Student: A tryptophan sits in a loop at this site on the target, a hydrogenase maturation protease from Acidobacteriota.

The target sequence is MVLVSGIGYSNLRDMSFGRVLLSTLEQMDWPEHVHVEDLNYGPIMIYQSLEASAVKYDRAVFVSAAKRGREPGTLHIYRWHGELPRDSEIQARIEEAITGVIDLDNLLIVCKHFGVLPEDVTIVEVEPQSEEWGSEFSPDVAARVDEAIQAVRQRALDQ

The starting 88-residue minibinder is NKIMKYFREFLDLKREAAKVFLKAARNGASPEELLEIIEEYEEELDEILEKLEEEAGDDPAAQELIQNLKNKKANMITVLKLIVEALQ

Here is the predicted structure of the unmutated complex.
Amino acid sequence: MVLVSGIGYSNLRDMSFGRVLLSTLEQMDWPEHVHVEDLNYGPIMIYQSLEASAVKYDRAVFVSAAKRGREPGTLHIYRWHGELPRDSEIQARIEEAITGVIDLDNLLIVCKHFGVLPEDVTIVEVEPQSEEWGSEFSPDVAARVDEAIQAVRQRALDQ
Amino acid sequence: NKIMKYFREFLDLKREAAKVFLKAARNGASPEELLEIIEEYEEELDEILEKLEEEAGDDPAAQELIQNLKNKKANMITVLKLIVEALQ
């Protein structure tokens, strides 16, 4: 079973990359073992839902935007290796997660800490050029949409 | 942009509420004291939502954000109340 999601708020230009692509991913045809889910309702409720679910995922593919100091407008695809941070950072992430603020890093740490995150996690991530009110991506980020969609599809379907 | 300002204030206030509540719980606040903290922050969050409604007017994108924030506030309040029950 493969979990696919896009993480983010709407209408924050490039920071909405994950949320906008989630809508596209939901409309695509997927085999029965690939589940595209909206996971933007808060890490605590997500952890509880995954823990209670009869469906257990062995792979996850997430698309998002994150400021990591890379060249703005570039796309990055990587395996999340899952090292938990120090206990003080885990506690801070849990406190933030109670707020329900949408943040993929929080989701990953919380779900890993509580043992509900698959071991095989791939991140498809854009470095944002803008974080402003608005619906349109910057040109460089807009140019990454098709590549990001195909990367998600390839990783979700990979044997 | 006033929508971005109030959006960020709303998120910051939620973070403050979680920290204040959890600190009070760790320091042995009564269930009644914890529920009062929840109520006070819920009122403050609602005040920011009113400012957002005023700025949004009939803009569908801004109204979508406001609905998302209302839902997230409701979920946070539910989680905090469940924590109060669990401390019994």

How do the two meet?

Tutor: The structures and all effects on binding come from computational prediction, not measurement. The binder uses helices 1 and 3. Its Ile3, Met4, Ala61, Ala62 and Leu65 gather around that tryptophan, the target's Trp133. Other residues of the same helices reach the target's Tyr9 and Leu12, the region around Tyr41, and the stretch from Glu95 to Gly100.

Student: What does mutating the binder's alanine 62 to tyrosine do in helix 3?

Tutor: Predicted binding is weaker. Alanine rests against the target's Trp133, and a large ring may not fit there. That is only an inference, since this variant cannot be placed reliably on the target. The starting design remains the template for further mutations.

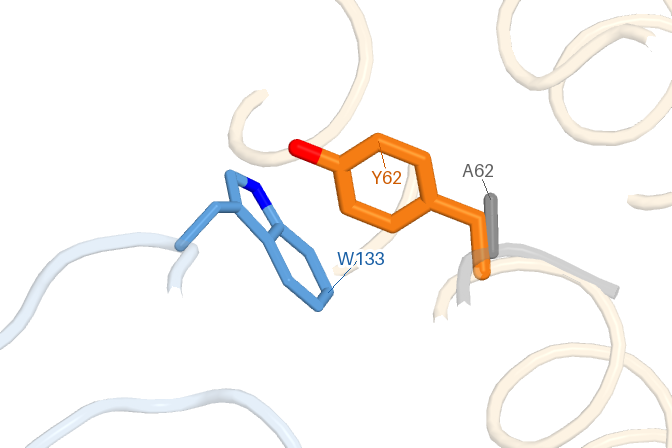
Alanine 62 to tyrosine beside Trp133, with the old side chain gray, the new one orange and the target blue. The close-ups each come from a single predicted structure, whose polar contacts are dashed; the text counts only contacts that most of the models share.

Student: And arginine 15 to alanine, in helix 1?

Tutor: Predicted binding is essentially unchanged. The salt bridge to the target's Glu96 disappears, and alanine only grazes Thr99. The bridge seems dispensable, though contacts gained elsewhere may compensate. The template keeps arginine.

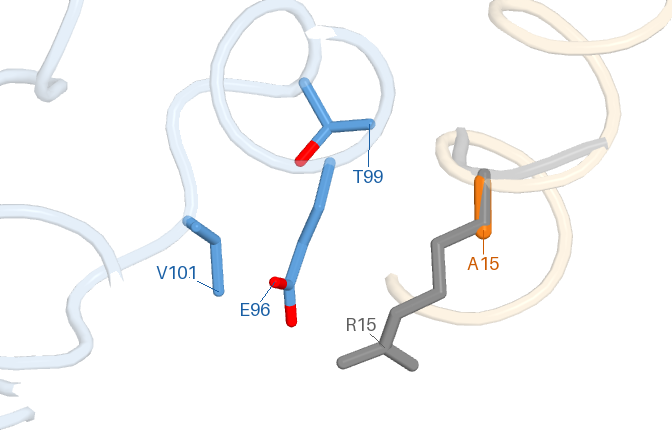
Arginine 15 to alanine, with the target's Glu96, Thr99 and Val101.

Student: What about leucine 65 to phenylalanine, in helix 3?

Tutor: This is predicted to improve binding greatly. Leucine lies against the target's Trp133, while phenylalanine keeps that contact and also reaches Tyr9, Ser10 and Leu12. The larger aromatic side chain probably fills a mostly hydrophobic space between these target loops. This variant becomes the template.

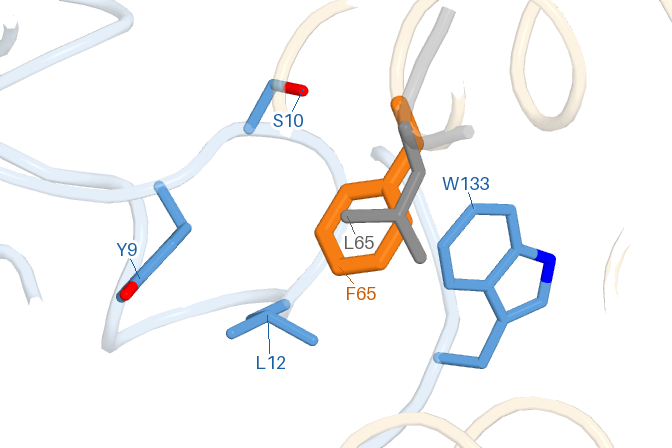
Leucine 65 to phenylalanine, with the target's Tyr9, Ser10, Leu12 and Trp133.

Student: How does lysine 14 to leucine fare in helix 1?

Tutor: It is computed to be neutral, so lysine stays. Leucine still touches the target's Thr99 but cannot make lysine's hydrogen bond to its backbone. The binder's Lys72 gains a bond to the backbone of the target's Gly100, which may offset the loss.

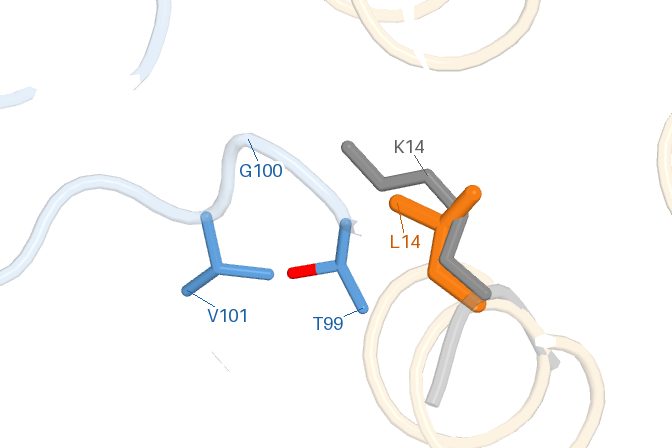
Lysine 14 to leucine, with the target's Thr99, Gly100 and Val101.

Student: And phenylalanine 7 to leucine, on the same helix?

Tutor: Predicted binding is much weaker. Phenylalanine contacts the target's Tyr9 and Leu12, whereas leucine retains only Leu12. The binder's Phe65 also loses touch with Leu12, suggesting that the rings at 7 and 65 support each other's packing. The template keeps Phe7.

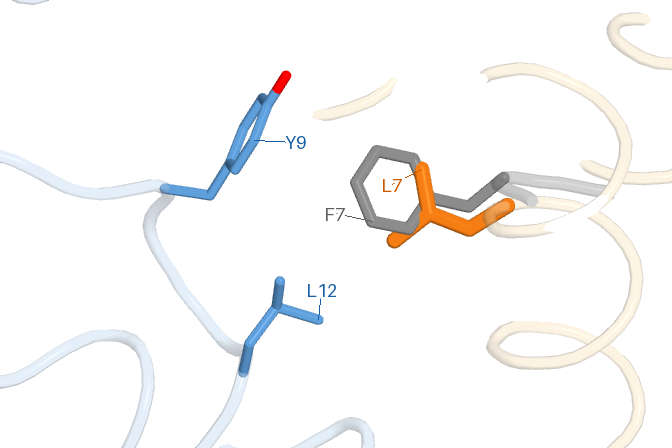
Phenylalanine 7 to leucine, with the target's Tyr9 and Leu12.

Student: What happens with alanine 61 to serine, in helix 3?

Tutor: Binding is predicted to stay about the same. Alanine brushes the target's Asn11 and Trp133, and serine forms a hydrogen bond to Asn11. Such a bond may gain little because both partners could otherwise bond to water. The mutation is not carried forward.

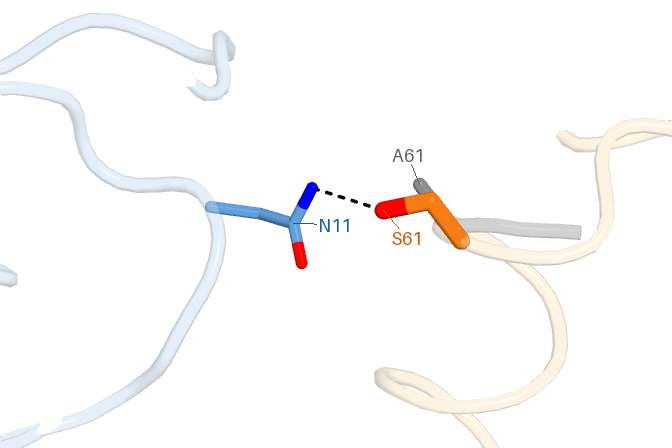
Alanine 61 to serine, beside the target's Asn11.

Student: What does phenylalanine 7 to methionine do?

Tutor: It is predicted to impair binding, and Phe7 stays. Methionine loses the contact with the target's Tyr9 and only skims Leu12. Both replacements are hydrophobic, yet neither holds Tyr9, so the ring's size and flat shape seem to matter.

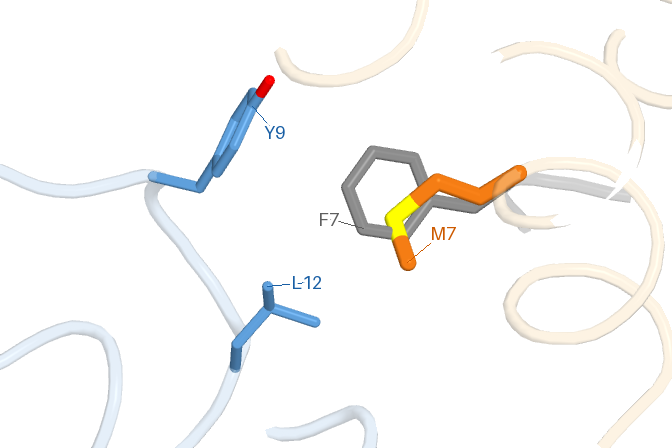
Phenylalanine 7 to methionine, with the target's Tyr9 and Leu12.

Student: How about aspartate 59 to phenylalanine, in a binder loop?

Tutor: There is no clear change in predicted binding. Aspartate hardly reaches the target's Trp133, while phenylalanine settles against Asn11. Nearby binder residues gain contacts, but farther along helix 3 those with the target's Ser10, Ile102 and Met45 are lost. The effects may cancel, and the template is unchanged.

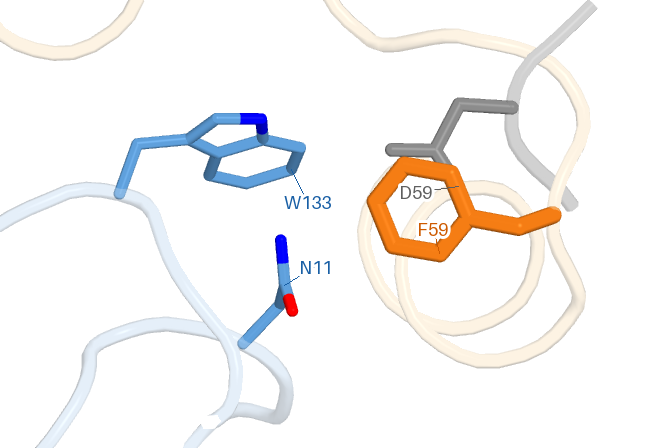
Aspartate 59 to phenylalanine, with the old binder overlaid on the new pose beside the target's Asn11 and Trp133.

Student: And arginine 8 to asparagine, in helix 1?

Tutor: The computed effect is neutral. Arginine has only a glancing contact with the target's Glu131, and asparagine makes no consistent contact, so there was probably little to lose. Arginine is retained.

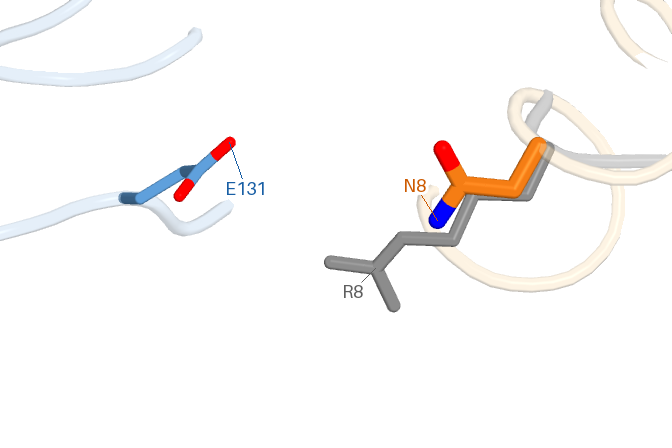
Arginine 8 to asparagine, with the target's Glu131.

Student: What comes of lysine 14 to isoleucine?

Tutor: Predicted binding holds level, and the template keeps lysine. Like leucine, isoleucine stays against the target's Thr99 without the backbone hydrogen bond, and the binder's Lys72 again bonds to the target's Gly100 backbone. Position 14 apparently does not need a charge.

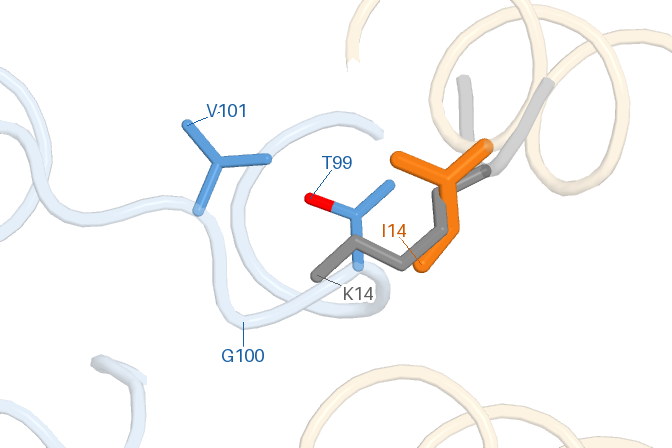
Lysine 14 to isoleucine, with the target's Thr99, Gly100 and Val101.

Student: And asparagine 1 to histidine, at the binder's amino terminus?

Tutor: This leaves predicted binding much as it was. Either side chain leans on the target's Trp133, and a ring at a potentially mobile chain end seems to add little. Asparagine stays.

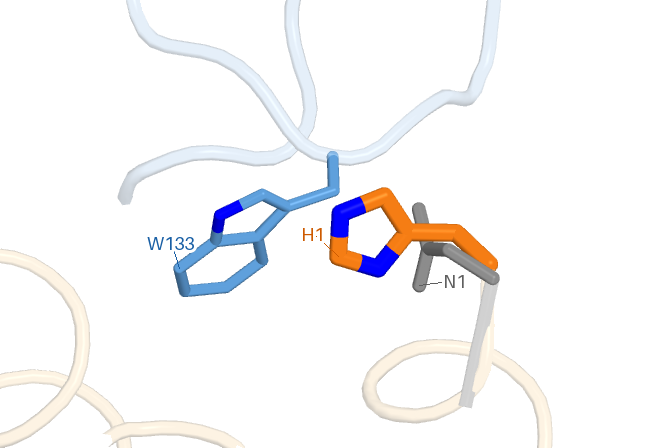
Asparagine 1 to histidine, beside the target's Trp133.

Student: What about leucine 80 to lysine, in helix 3?

Tutor: It is computed to be highly unfavorable. Leucine sits against the target's Ile98, which lysine scarcely touches. The binder's Phe65 and Lys72 also lose the target's Leu12 and Tyr41, respectively, although other contacts form. A charged group is probably a poor partner for hydrophobic Ile98. Leu80 remains in the template.

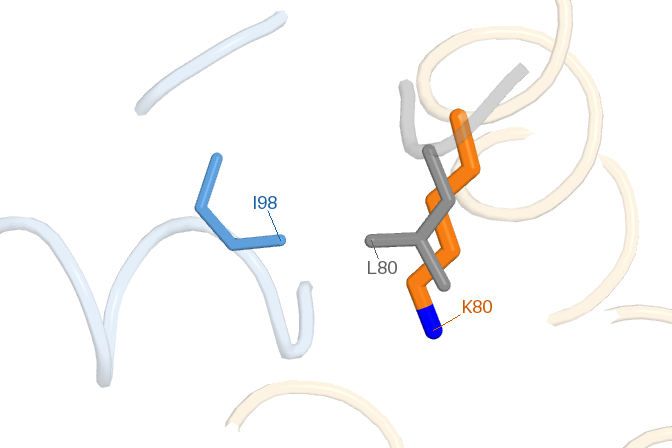
Leucine 80 to lysine, beside the target's Ile98.

Student: How does alanine 18 to valine fare in helix 1?

Tutor: Predicted binding is much stronger. Alanine only just reaches Glu95, Ile98 and Thr99 on a target helix, whereas valine nestles against them all. Its extra methyl groups likely fill a gap, outweighing lost contacts such as that between the binder's Leu22 and the target's Ile98. The template now carries Val18 along with Phe65.

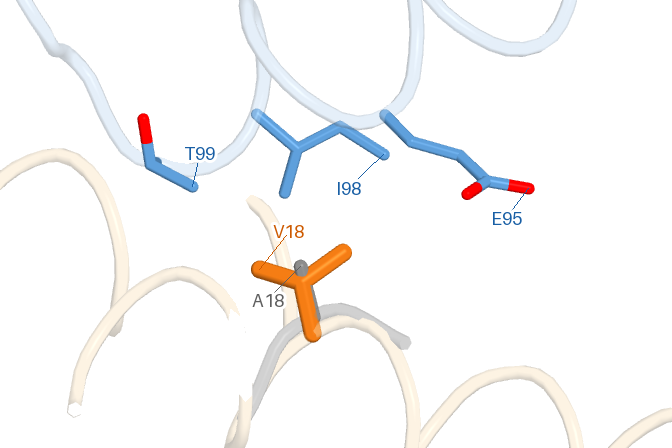
Alanine 18 to valine, with the target's Glu95, Ile98 and Thr99.

Student: And methionine 76 to arginine, in helix 3?

Tutor: That is predicted to impair binding severely. Methionine lies against the target's Ile98 and Thr99. Arginine instead hydrogen bonds to the Ile98 backbone and contacts Thr99 and Gly100. Meanwhile, the binder's Val18 loses the target's Glu95, and its Phe65 loses Tyr9 and Leu12. Accommodating a long, charged side chain may disturb the packing more than the new contacts can repay. Methionine is kept.

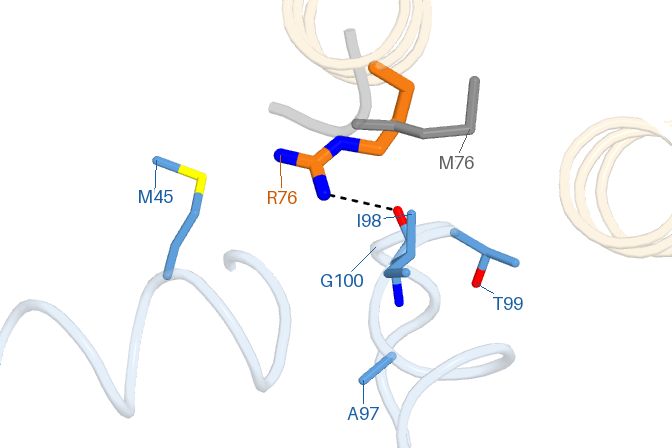
Methionine 76 to arginine, with the target's Met45, Ala97, Ile98, Thr99 and Gly100.

Student: What does leucine 82 to glutamine do, farther along that helix?

Tutor: It is computed to be favorable. Leucine has no lasting contact with the target, while glutamine hydrogen bonds to Gln48 on a target helix. Amides can both donate and accept hydrogen bonds, which probably suits this polar spot. The mutation joins the template.

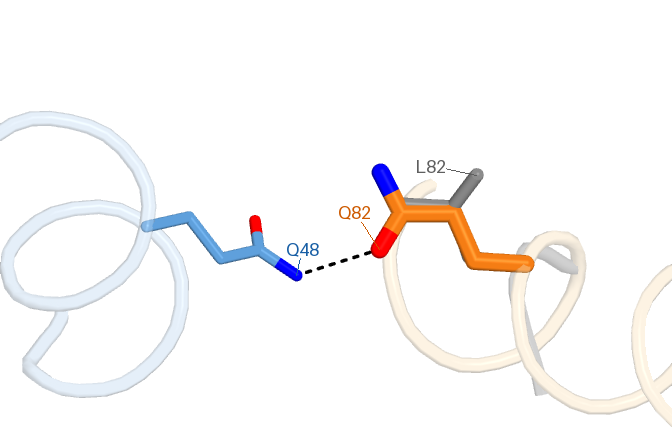
Leucine 82 to glutamine, beside the target's Gln48.

Student: Which variant ranks highest overall?

Tutor: It combines leucine 65 to phenylalanine, alanine 18 to valine and leucine 82 to glutamine, and its predicted binding is much stronger than the starting design's.

Its sequence is NKIMKYFREFLDLKREAVKVFLKAARNGASPEELLEIIEEYEEELDEILEKLEEEAGDDPAAQEFIQNLKNKKANMITVLKQIVEALQ

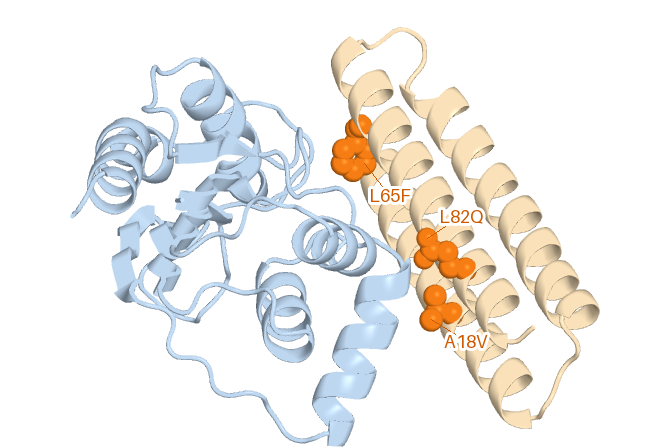
The final complex, with the target pale blue, the binder pale orange and the mutated side chains Val18, Phe65 and Gln82 as orange spheres.

Student: So what does this target want from a binder?

Tutor: The predictions favor close hydrophobic packing in two areas. In one, phenylalanines at binder positions 7 and 65 meet the target's Tyr9 and Leu12, with Phe65 bridging to Trp133 and a small alanine alongside at 62. In the other, the binder's Val18, Met76 and Leu80 cover the target helix around Ile98 and Thr99. Beyond these, glutamine at 82 offers a polar partner to the target's Gln48.

They disfavor leucine or methionine at binder position 7, a bulky tyrosine at 62, and positive charge at 76 or 80. Positions 1, 8, 14, 15, 59 and 61 tolerate the mutations described without clear gain. An added hydrogen bond does not by itself mean stronger predicted binding, and it looks most useful when the hydrophobic packing stays intact.